Mutating a nanobody against a Patiria miniata C-type lectin domain

The target was a C-type lectin domain-containing protein from Patiria miniata.

Target sequence: MRFFLKLILISAWLGIIPQSSQVNALCSTPYCPPPWLAFQGHCYQWVDKQMSWMDAERHCQMLSHPGKMVHLASIHSEEEDEFISDYVKEASGNPSNPPGYWMGYNDHQQENTFTWTDGSDSAYDNWQPREPNDSNGEDCVERHQFFNKWNDLDCSNKLTFVCKM

Starting nanobody, numbered sequentially along the chain: QVQLVESGGGLVQAGGSLRLSCAASGFTFPINYMAWYRQAPGKEREWVAAILTKNGLTKYADSVKGRFTISRDNAKNTVYLQMNSLKPEDTAVYYCYVFANEYYWGQGTQVTVSA

Modelled complex:
Amino acid sequence: MRFFLKLILISAWLGIIPQSSQVNALCSTPYCPPPWLAFQGHCYQWVDKQMSWMDAERHCQMLSHPGKMVHLASIHSEEEDEFISDYVKEASGNPSNPPGYWMGYNDHQQENTFTWTDGSDSAYDNWQPREPNDSNGEDCVERHQFFNKWNDLDCSNKLTFVCKM
Amino acid sequence: QVQLVESGGGLVQAGGSLRLSCAASGFTFPINYMAWYRQAPGKEREWVAAILTKNGLTKYADSVKGRFTISRDNAKNTVYLQMNSLKPEDTAVYYCYVFANEYYWGQGTQVTVSA
């Protein structure tokens, strides 16, 4: 199926009948090596280990390769947010109540100004009602286990997490 | 030492009510939320209800909405599950669940609903 989708994408660009596999390198995004899962040009890995936010970010960065930086996942759209949520649901084997997880959103550089660790910028968010609150100290952002929305949380809490490449 | 002490389980006839309690003590980290799970014989443990300590927001599994109410006493770090209109399908071991830096489980309390 994915092989035919690449053929279709190639034909859409050229406006001609698809050719099998001949132009794969020109039109395809990089494939993700196992255990990474591909979505919209990025690779994602849910890590089923409970770590503080800082340790989780460090773990993700340690997965980096030359030219391929890895951070806690940034989330730029509803489609990406739902993809990651569905991925964690499936990977955990608990579809009715999947675990919460860390993402790269945090206010460490300036209180109440949230930024992504990968340096990306986006207008999208999915905060729970009345979040983020004005609590003091450094806050980190989770996708909440039960409410399935973004919640600011003390960074020392230990959660599973999602890395994005 | 962290302790979760559950109480309130027992035998009740269908249509009856029970109130479960879980007293949490010994936590050195703030409790972020408290919840109830249950496990029926031969089934996987399933989530029932949750309450956030920060703002008191609650959420329920579809199977218990309108029948069960989760609440807590902030001063005592105690969570309650008021279970009304009980059905034989509600028969299970009910577990207290707390997130405070890490996840903690109670030892469970048996609820048996007879026809």

All structures and effects on binding described here were computed, and none was measured.

K54T+N101S was predicted to diminish binding sharply. In the starting design, CDR2 residue K54 formed salt bridges with target E131 and D152 and hydrogen-bonded to N151 and the D152 backbone. N101, in CDR3, bonded to target N157 and K158 through its own backbone. The variant could not be placed reliably on the target. Serine retains those backbone groups, whereas threonine lacks lysine's reach and charge, so K54T was the likelier cause. The starting design remained the parent.

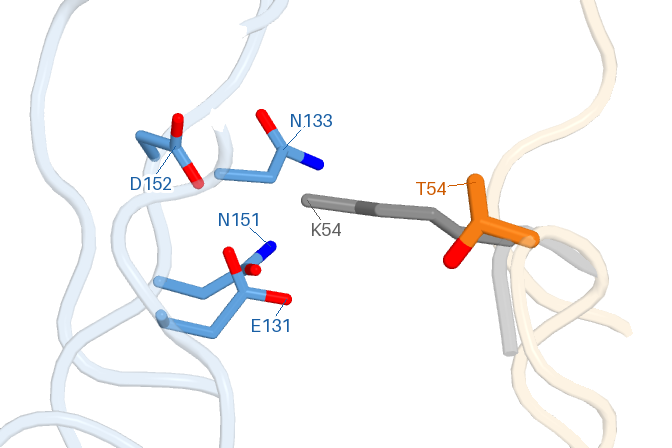
K54T overlaid on the parent's pose near target E131, N133, N151 and D152, with the old side chain gray, the new one orange and target residues blue. In every panel, a dashed line is a polar contact in that particular model; some don't hold up in repeat predictions, and the text doesn't count them.

L57D+N101L was predicted to be beneficial and became the parent. In CDR2, D57 lay against target F147 as leucine had. L101 preserved the backbone hydrogen bonds to target N157 and K158 and added packing against S156. That extra contact may have helped, although the two mutations were not separated.

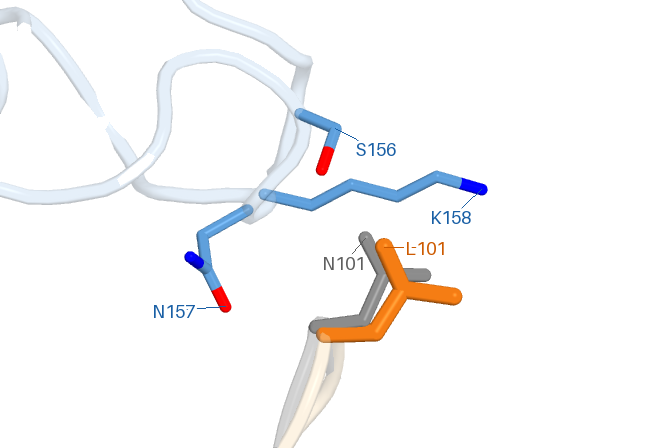
N101L with target S156, N157 and K158.

K59H+E102G was expected to be a much weaker binder and was dropped. K59 in CDR2 had rested on target F147 and hydrogen-bonded to the F146 backbone, while E102 in CDR3 had formed a salt bridge with target K158. No dependable pose emerged. Histidine may be too short to stand in for lysine, and glycine both removes the charge and loosens the loop.

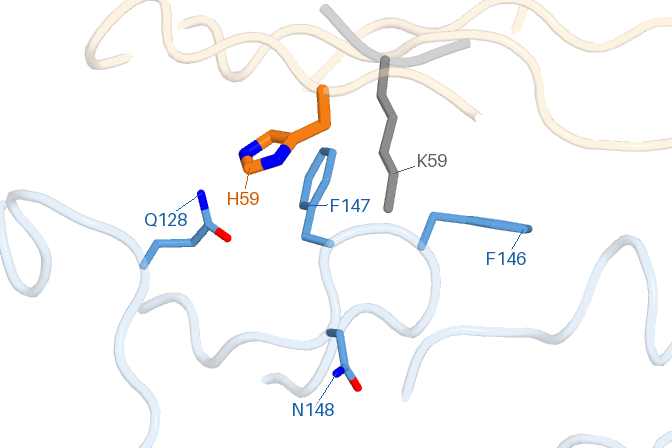
K59H with target Q128, F146, F147 and N148.

Y33A+L52T was predicted to boost binding and was carried forward. Y33 in CDR1 had packed against target H144 and F146 and hydrogen-bonded to Q145, whereas alanine only grazed F146. In CDR2, T52 kept leucine's contact with target F147 but lost the one with H144. Nearby, binder N55 gained a hydrogen bond to target E131. The smaller side chains perhaps let CDR2 settle more favorably, outweighing the lost contacts.

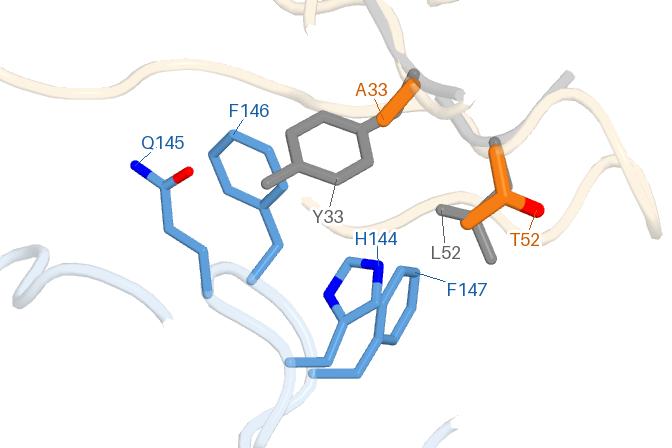
L52T and Y33A with target H144, Q145, F146 and F147.

T52L+F99L+L101I+E102P was predicted to be strongly deleterious, and the parent was kept. In the parent, T52 touched target F147, CDR3 residue F99 covered L153, N157 and L159, and L101 and E102 held the S156 to K158 stretch. The variant's placement was uncertain. Losing the aromatic ring, or constraining the backbone with isoleucine and proline, could have disturbed CDR3, but no single mutation could be blamed.

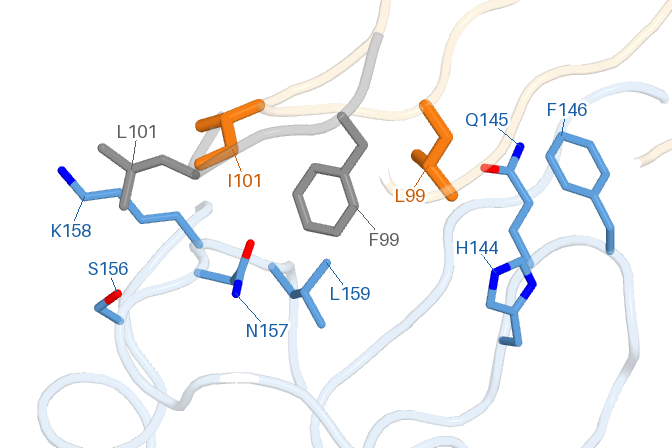
F99L and L101I with target H144 to F146 and S156 to L159.

N32E+A33E was predicted to bind more weakly and was not adopted. In CDR1, E32 reproduced asparagine's packing on target L153 and hydrogen bond to N157. E33 added a hydrogen bond to target H144 and fuller contact with F146, while binder F99 lost touch with L153. These contacts did not clearly explain the decline. Placing two new negative charges near an already acidic target surface may have carried a cost.

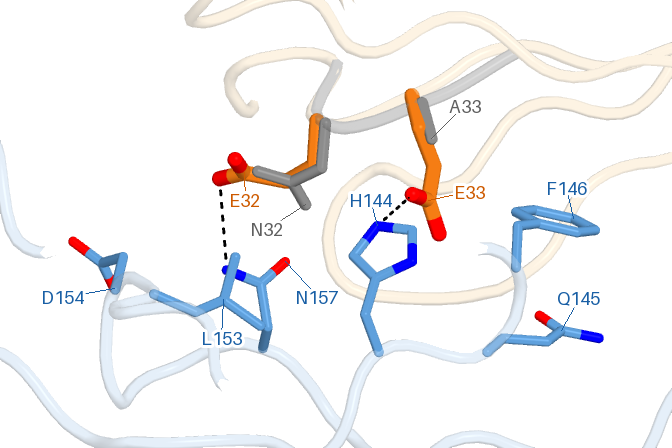
N32E and A33E with target H144, Q145, F146, L153, D154 and N157.

For Y97F+F99Y+L101Y+Y103E, all in CDR3, the prediction was much weaker binding, so the parent stood. Without its hydroxyl, binder residue 97 still packed on target F146 but lost its hydrogen bond to Q145. Y99 gave up target L153 and bonded to the K158 backbone, Y101 added packing on K158, and E103 exchanged packing on target Q50 for a hydrogen bond. The new contacts evidently did not compensate, and leaving target Q145 without this partner was one plausible cost.

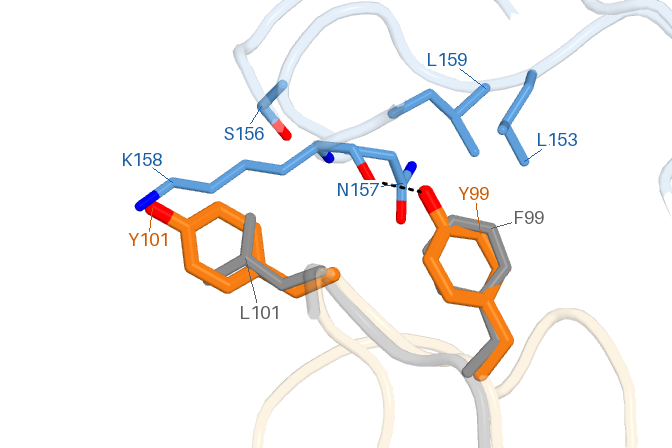
F99Y and L101Y with target L153 and S156 to L159.

F99E+E102D was predicted to diminish binding severely and was discarded. The modelling found no convincing pose. Glutamate put a charge where F99 had covered the nonpolar side chains of target L153 and L159, probably a poor match. Aspartate kept the charge of E102 but had less reach toward target K158.

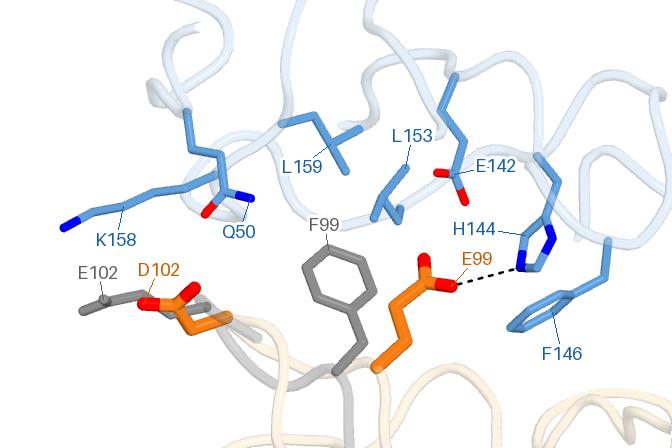
F99E and E102D with target Q50, E142, H144, F146, L153, K158 and L159.

A35V+A50W+T52I+L101Y was expected to be a far weaker binder and was set aside. Binder A35 in CDR1 and A50 in CDR2 had both lain against target F146, with T52 on F147 and L101 on S156. The variant had no trustworthy pose. All four side chains grew, and valine and especially tryptophan may have filled the space that the target's F146 ring needed.

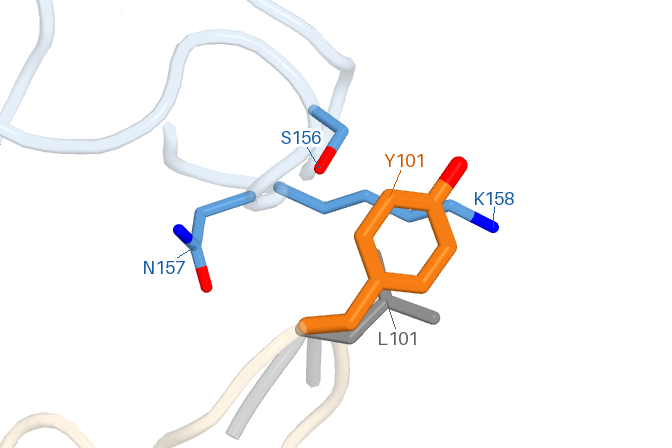
L101Y overlaid on the parent's pose, with target S156, N157 and K158.

F99H+L101N was predicted to be highly deleterious, leaving the parent unchanged. H99 merely brushed target E142, L153, K158 and L159, where phenylalanine had packed on L153, N157 and L159. N101 kept the backbone bond to target K158 but lost the bond to N157 and the S156 contact, while binder Y103 gained packing on L159. Since asparagine had made both bonds in the starting design, the smaller, more polar ring at 99 was the likelier reason for the looser fit.

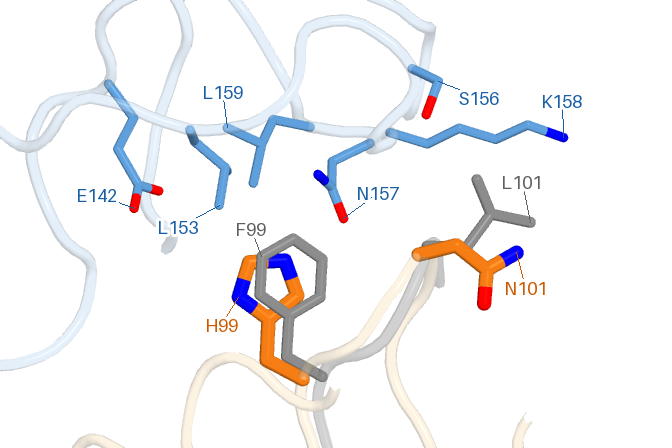
F99H and L101N with target E142, L153 and S156 to L159.

T58V+F99I+L101F+Y103I was predicted to bind far more weakly and was not retained. In the parent, T58 in CDR2 had only skimmed target F147, while F99, L101 and Y103 met the L153 to L159 region and target Q50. No reliable complex was obtained. Branched isoleucine may have been a poor substitute for the flat F99 ring despite being hydrophobic, though the other mutations could also have contributed.

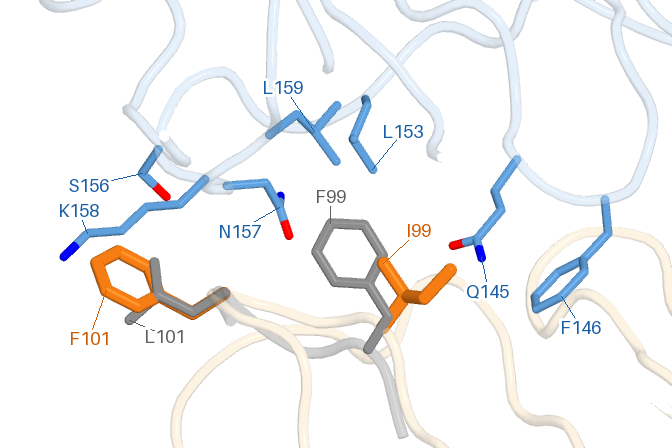
L101F and F99I with target Q145, F146, L153 and S156 to L159.

With K59L+Y97T, binding was predicted to fall steeply, and the parent was kept. Binder K59 and Y97 had hydrogen-bonded to the target's F146 backbone and to Q145, respectively, while packing on F147 and F146. The variant's position on the target was unresolved. Leucine has no side-chain donor and threonine is much shorter than tyrosine, so both bonds were probably forfeited.

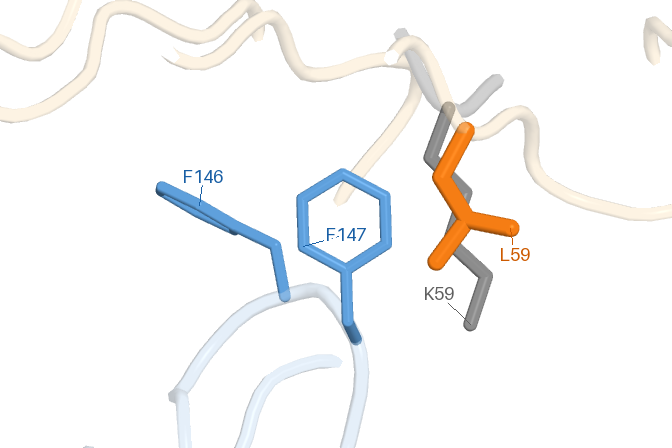
K59L with target F146 and F147.

T52L+L101N was predicted to be deleterious and was not carried forward. Both mutations restored starting residues. L52 regained contact with target H144, but binder N55 lost its hydrogen bond to E131. N101 kept both backbone bonds and lost the packing on target S156. The N55 bond had now appeared with threonine at 52 and vanished with leucine, suggesting that the smaller residue suited this loop, although the outcome belonged to the pair.

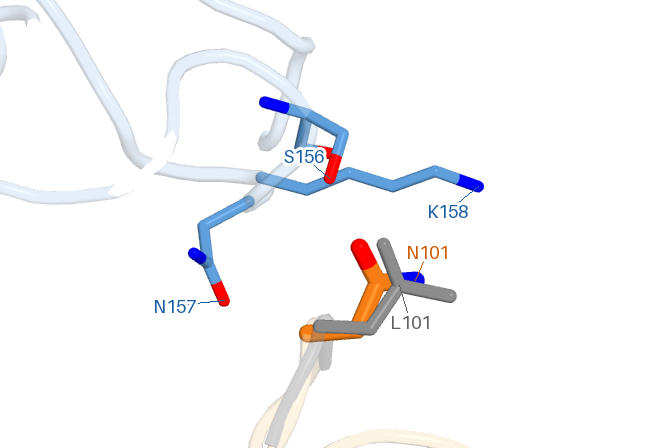
L101N with target S156, N157 and K158.

K59M+A100G was expected to be a substantially weaker binder, and the parent stayed. No credible pose was found. Methionine resembles lysine's hydrocarbon stem and might still cover target F147, but it cannot donate the hydrogen bond to the F146 backbone. A100 had made only marginal contact with target N157, so any cost of glycine more likely came from added CDR3 flexibility.

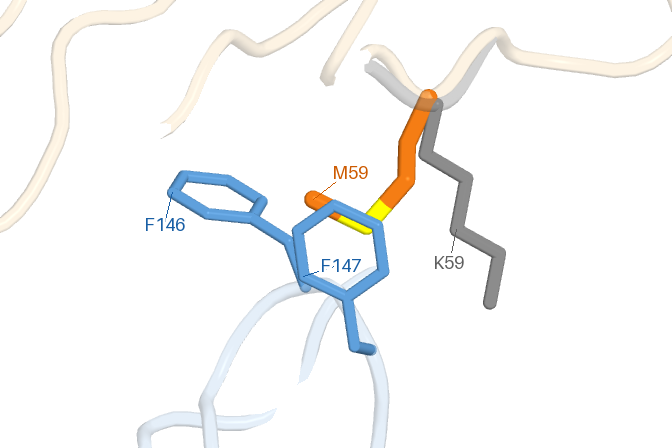
K59M overlaid on the parent's pose, with target F146 and F147.

F29R+A33D+T53V+Y103S was predicted to bind more tightly and became the parent. F29 in CDR1 had made no lasting contact, whereas arginine formed a salt bridge with target D154 and a hydrogen bond to S156. D33 hydrogen-bonded to target H144, despite lying near the like charge of E142. CDR2 residue 53 had no persistent contact before or after, and S103 gave up tyrosine's packing on target Q50. R29 offered the most plausible explanation, particularly as E33 had also bonded to H144 in a variant predicted to be weaker, but its effect was not isolated.

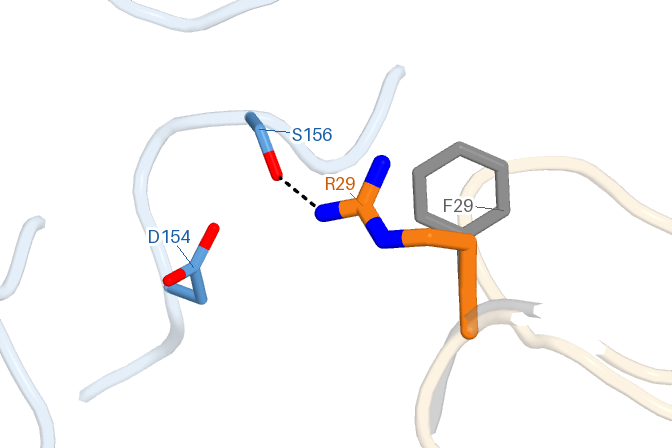
F29R with target D154 and S156.

That variant was the best design overall, with a confidently modelled interface and much stronger predicted binding than the start. It carried F29R+Y33D+L52T+T53V+L57D+N101L+Y103S. In its model, D57 also formed a salt bridge with target R130, and K54 and N55 hydrogen-bonded to target N133. L101 no longer packed on target S156, nor F99 on L153, and E102 touched K158 without a salt bridge, so those interactions appeared less essential.

Final sequence: QVQLVESGGGLVQAGGSLRLSCAASGFTRPINDMAWYRQAPGKEREWVAAITVKNGDTKYADSVKGRFTISRDNAKNTVYLQMNSLKPEDTAVYYCYVFALESYWGQGTQVTVSA

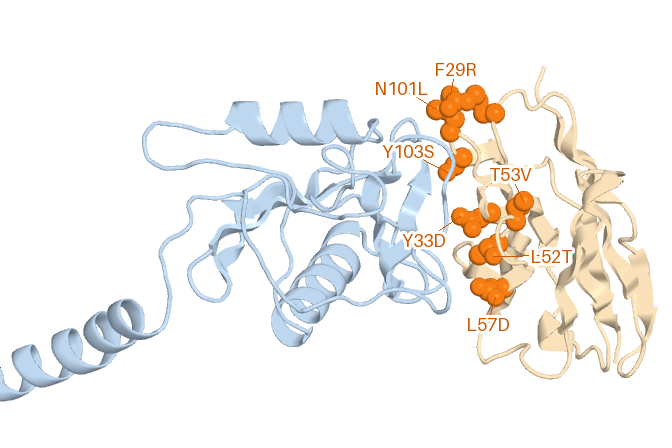
The final complex, with the target pale blue, the binder pale orange and side chains that differ from the start shown as orange spheres.

Taken together, the predictions favored a binder that enclosed target F146 and F147. Small A35 and A50 left room for F146, with Y97 and framework residues Y37 and W47 packing around it and the two tyrosines hydrogen-bonding to target Q145. Against F147 they favored compact T52, D57 and a lysine at 59, whose tip could reach the F146 backbone. Around this core they favored complementary charges: K54 for target E131 and D152, R29 for D154, and D57 for R130. Along target N157 to L159, they favored phenylalanine at 99 and backbone hydrogen bonds from 101, with E102 beside K158 and N32 bonding to N157. Large aromatics at 33 and 103 appeared dispensable.

Every variant that replaced K54, K59, Y97, F99 or E102, or enlarged A35 and A50, was predicted to bind much more weakly, and paired glutamates at 32 and 33 were also disfavored. Because mutations always came in combination, these are cautions rather than proven effects of single residues, with the most consistent evidence for keeping F99 and K59.